# Side-chain requirements of a minibinder against NudI

## The target and its site

NudI is a nucleoside triphosphatase from Salmonella typhimurium. The designs discussed here have been neither made nor assayed, so every structure and binding effect is a prediction.

Target sequence: MRQRTIVCPLIQNDGCYLLCKMADNRGVFPGQWALSGGGVEPGERIEEALRREIREELGEQLILSDITPWTFRDDIRIKTYADGRQEEIYMIYLIFDCVSANRDICINDEFQDYAWVKPEELALYDLNVATRHTLALKGLL

Starting minibinder, 63 residues: QPKIYEIPGYLLTDEDLKVIRDYLRENNISIQEFLKYSEEEWDAVLEAAAEASKGGRKFTLKR

Folding the sequences together gives this model.
Amino acid sequence: MRQRTIVCPLIQNDGCYLLCKMADNRGVFPGQWALSGGGVEPGERIEEALRREIREELGEQLILSDITPWTFRDDIRIKTYADGRQEEIYMIYLIFDCVSANRDICINDEFQDYAWVKPEELALYDLNVATRHTLALKGLL
Amino acid sequence: QPKIYEIPGYLLTDEDLKVIRDYLRENNISIQEFLKYSEEEWDAVLEAAAEASKGGRKFTLKR
Repeated sequence: MRQRTIVCPLIQNDGCYLLCKMADNRGVFPGQWALSGGGVEPGERIEEALRREIREELGEQLILSDITPWTFRDDIRIKTYADGRQEEIYMIYLIFDCVSANRDICINDEFQDYAWVKPEELALYDLNVATRHTLALKGLL
Repeated sequence: QPKIYEIPGYLLTDEDLKVIRDYLRENNISIQEFLKYSEEEWDAVLEAAAEASKGGRKFTLKR
């Protein structure tokens, strides 16, 4: 079973949390909302991966004033290939509490939009499963 | 027991939230735009969403 380690920043500023709308392929349904983050690459330290993913996905103008490891969880995700074959992927999510000093976001092609969301409004967003789990663990859902 | 969300003016289930989101999508209203609506506009949208989904649905008001 293939394994992926994902660094996942839960970023807040002034009581609001950052959500990013995943790009979609022009389907009938709009893309779901997610936390930013991505895979740790071979030879990369965890903090390096976190800062690289933030820079790549959210831009160089976002200033993080605090980064604290919070928790981890795992899951088995099923990937379905075009020929109908399924692959189980063992996912390890390393989740960080992050505080930003500003709200300057420049999203990359993985996302189509972003929002700074009040805690009481998070449930209105169509969250992907992984993000819903993380926010629920945090007590925000 | 279904999860209940306390949204300003309402107590909503996951299923209620899905109905609202589907209505907004079908009418090309983003969540961010909807969040800027007045209370009266919110009430109108939720009433329309309930009617569009199926007869008999009503969202629970928070007093």

The site centres on a helical stretch of NudI bearing E120, E121, A123 and L124, followed by the loop residues Y125 and D126. Around it lie the target's W33 and A115 on strands, R132 on a helix and L141 at the end of the chain. The binder faces this surface with its first strand and three helices. Each mutant is built from, and compared with, the best design so far, called the reference.

## The helical face of the binder

The first mutant swaps R to N at position 21, in helix 1. The arginine hydrogen-bonds to the backbone of target A123 and lies against L124, Y125 and D126. The mutant is a poorer predicted binder. It has no reliable placement on NudI, but asparagine is probably too short to reach the backbone while also covering that surface.

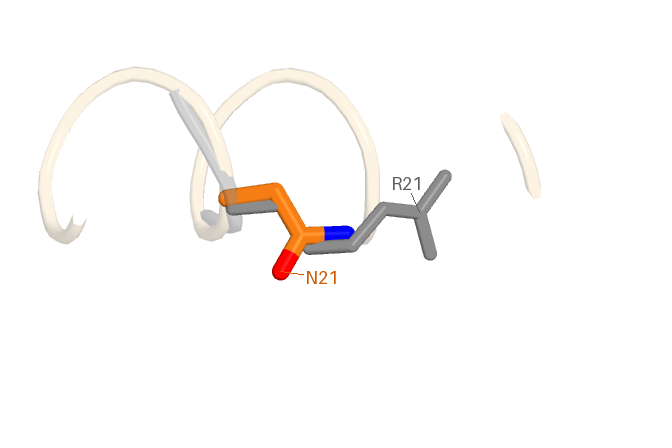
R to N at position 21, with the old binder laid onto the new pose; old side chains are gray, new ones orange and target residues blue, though none is near enough to appear here. These views use one predicted model apiece and draw its polar contacts as dashes; some don't hold up in repeat predictions, and the text doesn't count them.

In helix 3, E to Q at position 41 removes the charge from a residue with no lasting target contact. Predicted binding is essentially unchanged, and the swap is not kept. Binder Y5 gains a contact with target L141, but Q41 itself stays clear of NudI, which may be why its charge matters little.

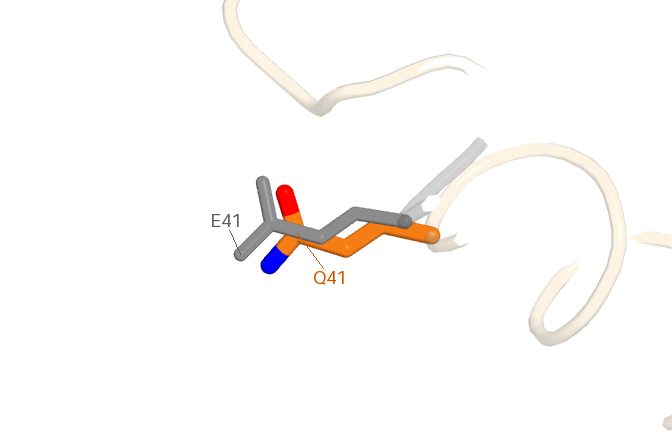
E to Q at position 41, with no target residue near enough to draw.

Binder Q32, in helix 2, rests against target W33 and A115. Swapping Q to F at position 32 is predicted to weaken binding. The mutant's pose is uncertain, so its contacts cannot be read. An aromatic ring can pair well with tryptophan, but this one may be too bulky and rigid for the space.

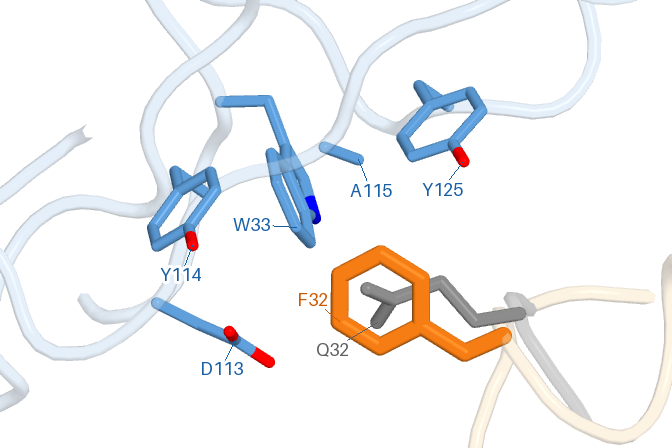
Q to F at position 32, with target W33, D113, Y114, A115 and Y125.

The swap of R to K at position 25 alters a helix 1 residue that touches target F29 and P30. The mutant is neither a better nor a poorer predicted binder, and the reference stands. Lysine preserves the positive charge, which may suffice, although the complex is modelled too uncertainly to tell.

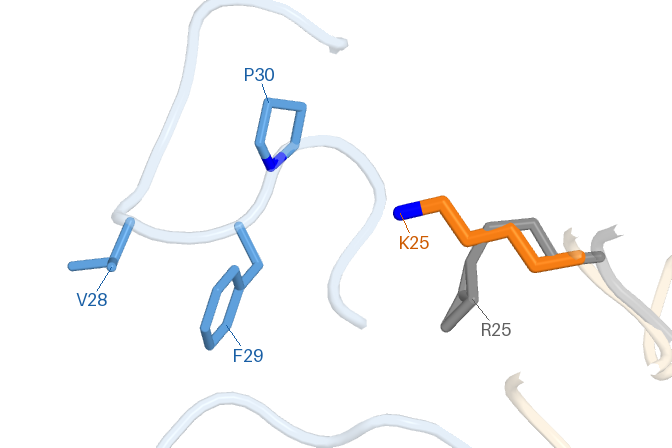
R to K at position 25, beside target V28, F29 and P30.

The next mutant combines R to K at position 25 with K to S at position 3. In the reference, R25 meets target F29 and P30, while K3 lies against target L141 and hydrogen-bonds to its backbone. Predicted binding stays about level, and neither swap is retained. The pose is again unreliable, but the outcome suggests that the binder can do without K3.

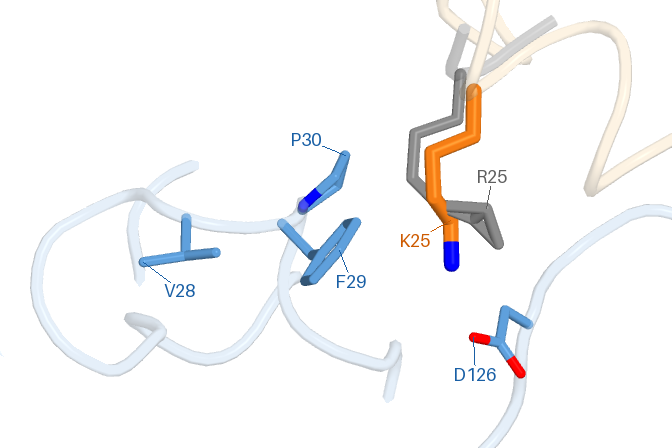
R to K at position 25 in the double mutant, with target V28, F29, P30 and D126.

## The strands and helices around target L124

In strand 2, L to F at position 12 enlarges a side chain that has no consistent contact with NudI. This mutant is a better predicted binder and becomes the reference. F12 also stays off the target, but binder Y5 now meets target L141, and binder P8 meets target E120. The effect is presumably indirect, with the ring perhaps adjusting how the strands sit within the binder.

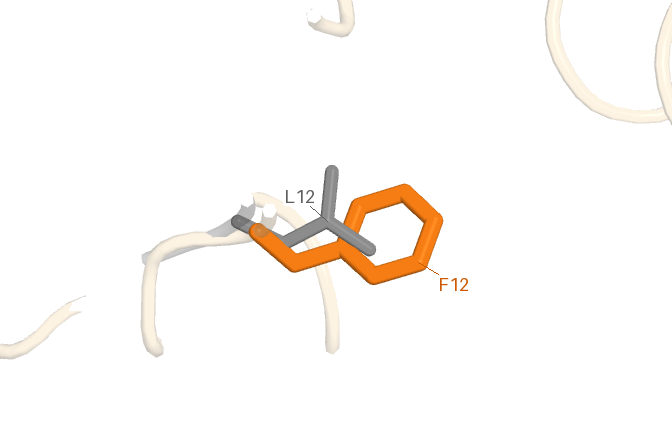
L to F at position 12, with no target residue within drawing range.

Binder I7, in strand 1, leans on target L124. Shortening it, I to V at position 7, is predicted to weaken binding. Valine still reaches L124, and binder K3 gains packing with target L141. However, binder P8 leaves target E120, and binder Q32 loses target W33 along with a hydrogen bond it makes to D113 in the reference. The smaller side chain may keep its contact only by letting the binder shift.

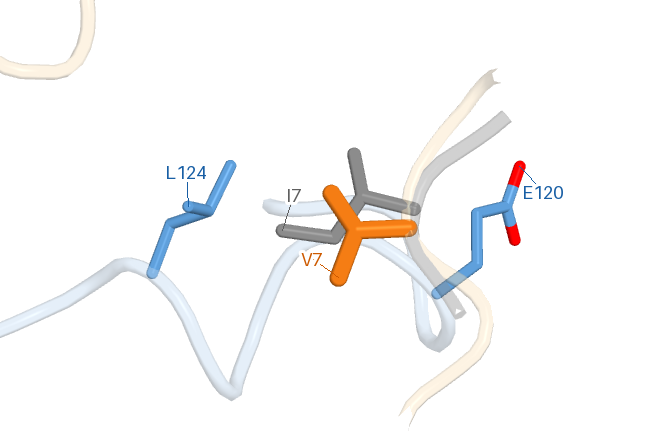
I to V at position 7, with target E120 and L124.

Two conservative swaps come together: D to E at position 14, where the aspartate only grazes target R132, and I to V at position 31, where the isoleucine sits on target L124 and Y125. The pair is predicted to strengthen binding, and both join F12 in the reference. E14 forms a salt bridge with R132, while V31 keeps the isoleucine's partners. Glutamate's extra reach is a plausible cause, but neither swap is tested alone.

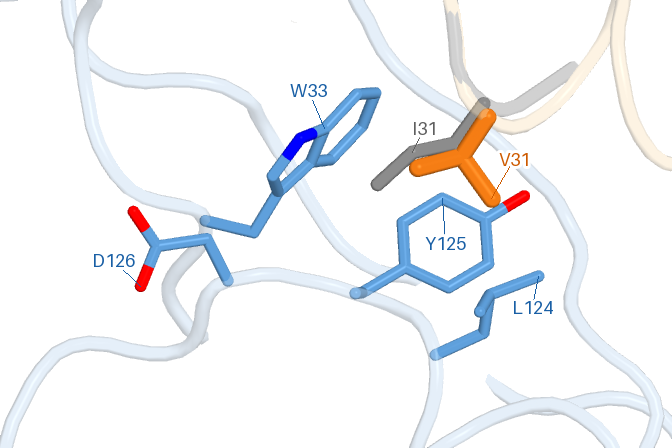
I to V at position 31, among target W33, L124, Y125 and D126.

Back in strand 1, I to Y at position 7 puts an aromatic ring where isoleucine touches target L124. The result is a poorer predicted binder. Tyrosine keeps that contact and hydrogen-bonds to the backbone of target E120 and L124, and binder R25 gains a salt bridge with target D126. These gains do not explain the outcome. Since both a smaller and a larger residue fare worse, isoleucine's shape may simply fit best.

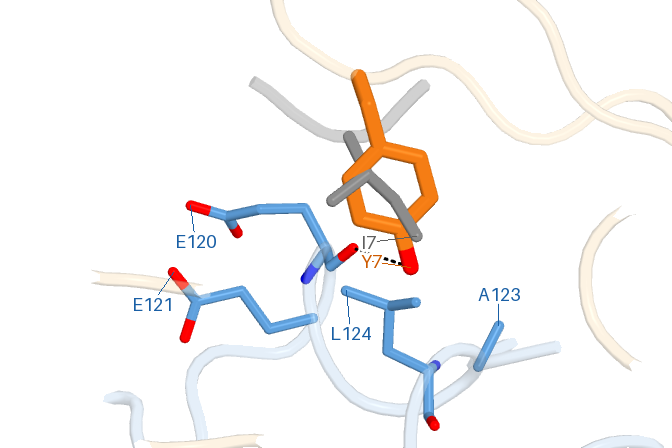
I to Y at position 7, with target E120, E121, A123 and L124.

## Helix 2 and the centre of the interface

One mutant pairs Q to P at position 32 with E to K at position 47. Binder Q32 touches target W33 and hydrogen-bonds to D113, whereas E47, in helix 3, has no stable partner on NudI. Together the swaps are predicted to weaken binding. Proline settles against target W33 and Y125, and K47 makes no steady contact. Elsewhere, binder I7 loses target L124, binder E14 its salt bridge, and binder R21 target Y125. These losses could account for the decline, though either swap might cause them.

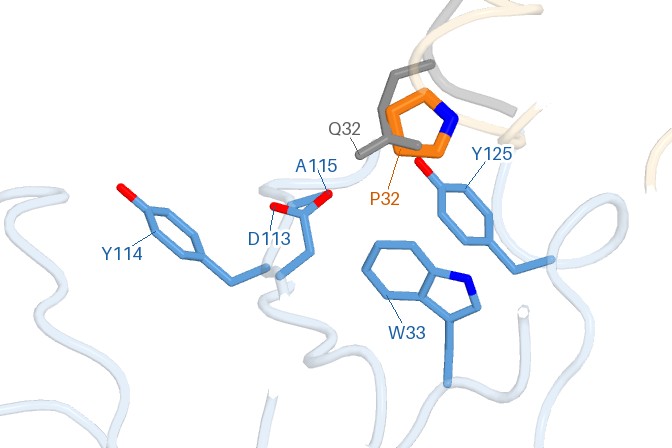
Q to P at position 32 in the K47 mutant, with target W33, D113 and Y125 among its neighbours.

Binder L35, in helix 2, nestles among target E121, L124 and Y125. With L to M at position 35, the design is a far poorer predicted binder, and no dependable pose emerges. Methionine is hydrophobic and similar in size, so the large penalty suggests that this spot needs leucine's branched, less flexible shape.

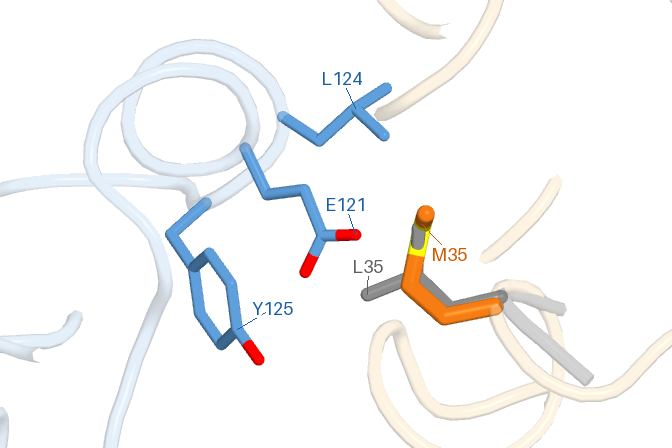
L to M at position 35, with target E121, L124 and Y125.

In helix 1, L to S at position 17 places a small polar residue where leucine covers target A123. The swap is predicted to weaken binding greatly. Serine still touches A123, but binder I7 and L35 both lose target L124, and binder R21 loses target D126. Binder K3 gains hydrogen bonds to the backbone of target G139 and L140, and binder Y5 reaches target E120. Leucine's bulk probably supports the whole hydrophobic cluster, which new contacts at the rim cannot replace.

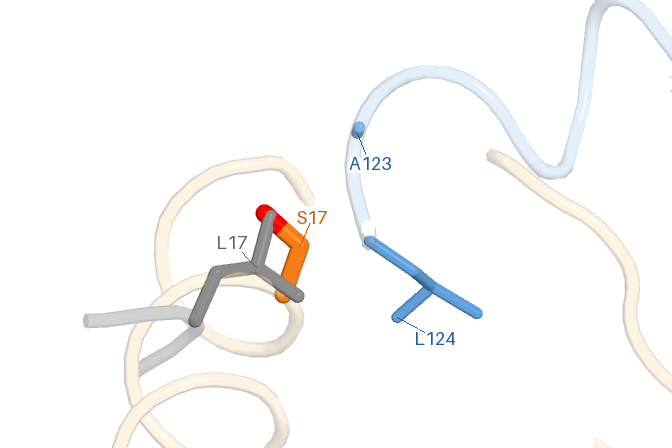
L to S at position 17, beside target A123 and L124.

## The edge near target W33

Here Q to P at position 32 is combined with A to Q at position 52. The old glutamine contacts target W33 and D113, and the alanine, in helix 3, has no regular target contact. Predicted binding is about the same, so the reference holds. P32 again lies on target W33 and Y125, while binder Q52 stays uninvolved. The proline's packing may offset the loss of binder E14's salt bridge and of binder R21's contact with Y125.

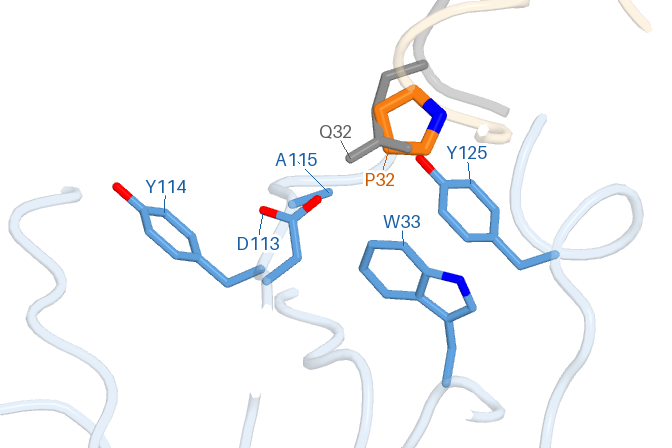
Q to P at position 32 in the Q52 mutant, with target W33, D113, Y114, A115 and Y125.

Another mutant joins Q to P at position 32, beside target W33 and D113, with E to D at position 6, a strand 1 residue that just brushes target E120. It is a poorer predicted binder. D6 remains marginal, and P32 meets target W33 and Y125. Binder R21 trades its packing on Y125 for a hydrogen bond to that residue's backbone, and binder I7 loses target L124. Looser central packing may be responsible, but it cannot be traced to one swap.

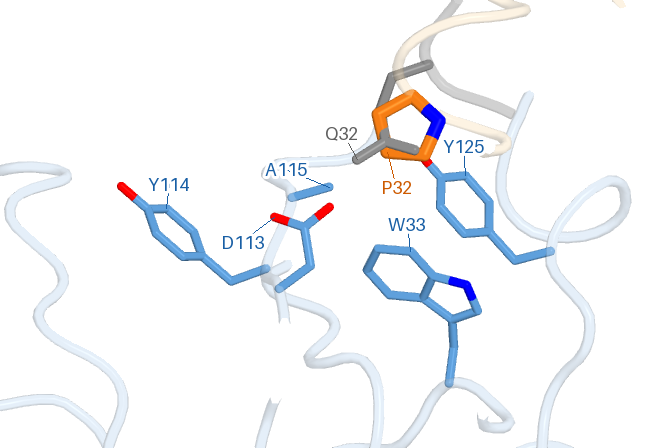
Q to P at position 32 in the D6 mutant, near target W33, D113 and Y125.

A single swap, Q to K at position 32, introduces a positive charge where glutamine touches target W33 and bonds to D113. It leaves predicted binding much as it was and is not kept. Lysine forms a salt bridge with target D113, hydrogen-bonds to the backbone of Y114 and rests on A115, while binder I7 loses target L124. That loss, or the cost of stripping water from charged groups, may cancel the gains.

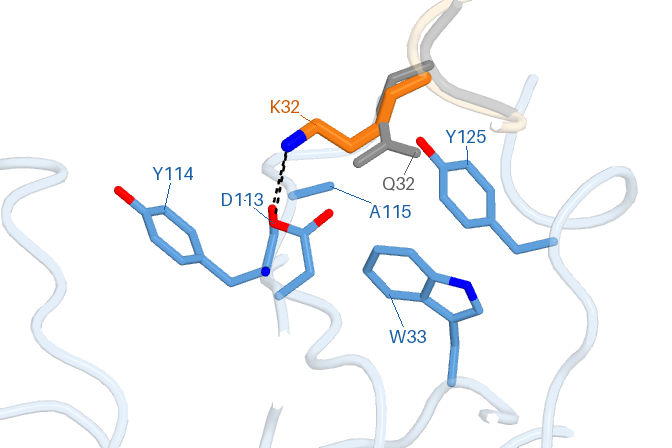
Q to K at position 32, with target W33, D113, Y114, A115 and Y125.

The next pairing is Q to P at position 32, replacing the glutamine that meets target W33 and D113, with K to S at position 58, a loop residue lacking any steady target contact. The mutant is a better predicted binder, and both swaps enter the reference. P32 lies against target W33 and Y125, S58 stays off the interface, and no contacts are lost elsewhere. Proline's nonpolar ring plausibly suits these aromatics when the remaining interface holds. Its outcome varies with the accompanying swap, however, so it cannot take sole credit.

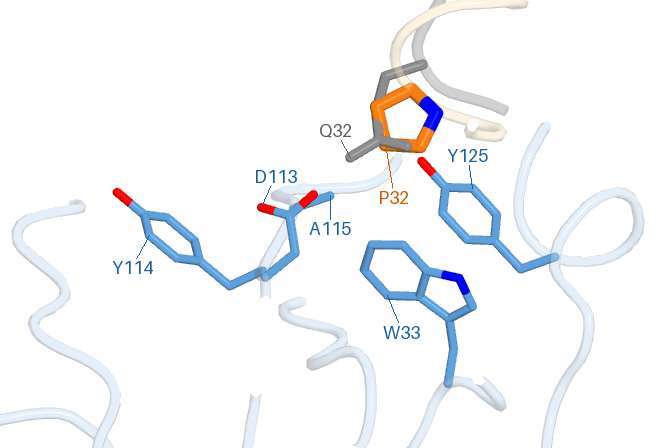
Q to P at position 32 in the S58 mutant, alongside target W33, D113 and Y125.

## The rim near target E120 and E121

The swap of E to D at position 6 now accompanies K to G at position 54. Binder E6 skims target E120, and K54, in a loop, has no persistent partner on NudI. Predicted binding hardly moves, and neither swap is adopted. Binder R25 picks up a contact with target P30, but D6 and G54 are as peripheral as the residues they replace, which probably explains the neutral result.

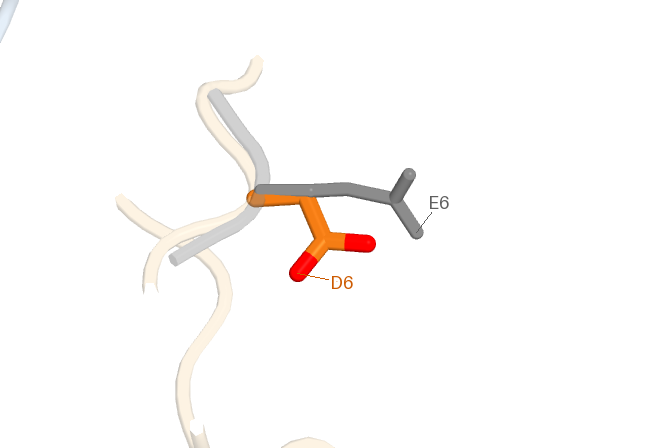
E to D at position 6, with no target residue close enough to show.

In the loop after strand 1, P to K at position 8 replaces a proline that has only a glancing contact with target E120. The swap is predicted to strengthen binding and is carried forward. K8 just reaches target E121 and forms no salt bridge, so direct contacts offer little explanation. A positive charge near the two target glutamates may help, as may a less constrained loop.

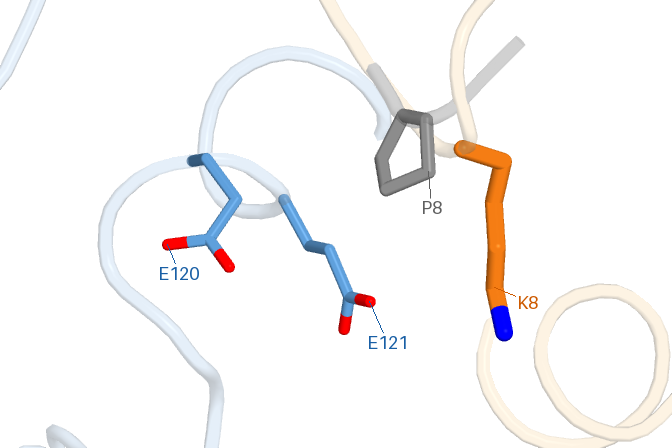
P to K at position 8, with target E120 and E121.

## The whole interface

This last mutant is the best design overall and a far better predicted binder than the start. It carries P to K at position 8, L to F at 12, D to E at 14, I to V at 31, Q to P at 32 and K to S at 58, and its interface is modelled with confidence.

Final sequence: QPKIYEIKGYLFTEEDLKVIRDYLRENNISVPEFLKYSEEEWDAVLEAAAEASKGGRSFTLKR

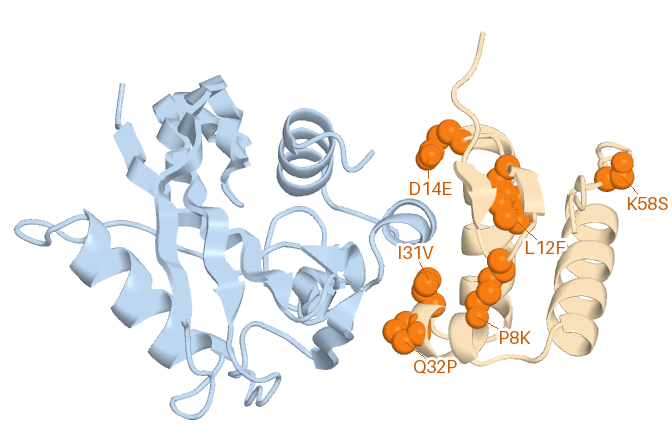
The final complex, with NudI in pale blue, the binder in pale orange and the side chains that differ from the start as orange spheres.

The predictions favor a closely fitted hydrophobic cluster around target A123, L124 and Y125, supplied by binder I7, L17, V31, F34, L35 and W42. Leucine at positions 17 and 35 matters most among the residues tested, and isoleucine is preferred at 7. A long arginine at binder position 21 spans the same patch and hydrogen-bonds to the target backbone.

Around that centre, the predictions favor lysine at binder position 8, near the acidic rim, and phenylalanine at 12, away from the interface. Glutamate at 14, reaching target R132, and proline at 32, against target W33 and Y125, also belong to the best design, although each enters with a second swap.

The swaps to avoid are those that shrink or reshape the central side chains: serine at 17, asparagine at 21, methionine at 35, and valine or tyrosine at 7. Phenylalanine at 32 is also disfavored. Extra hydrogen bonds and salt bridges do not by themselves ensure stronger predicted binding, and are best sought where they leave the packing around target L124 undisturbed.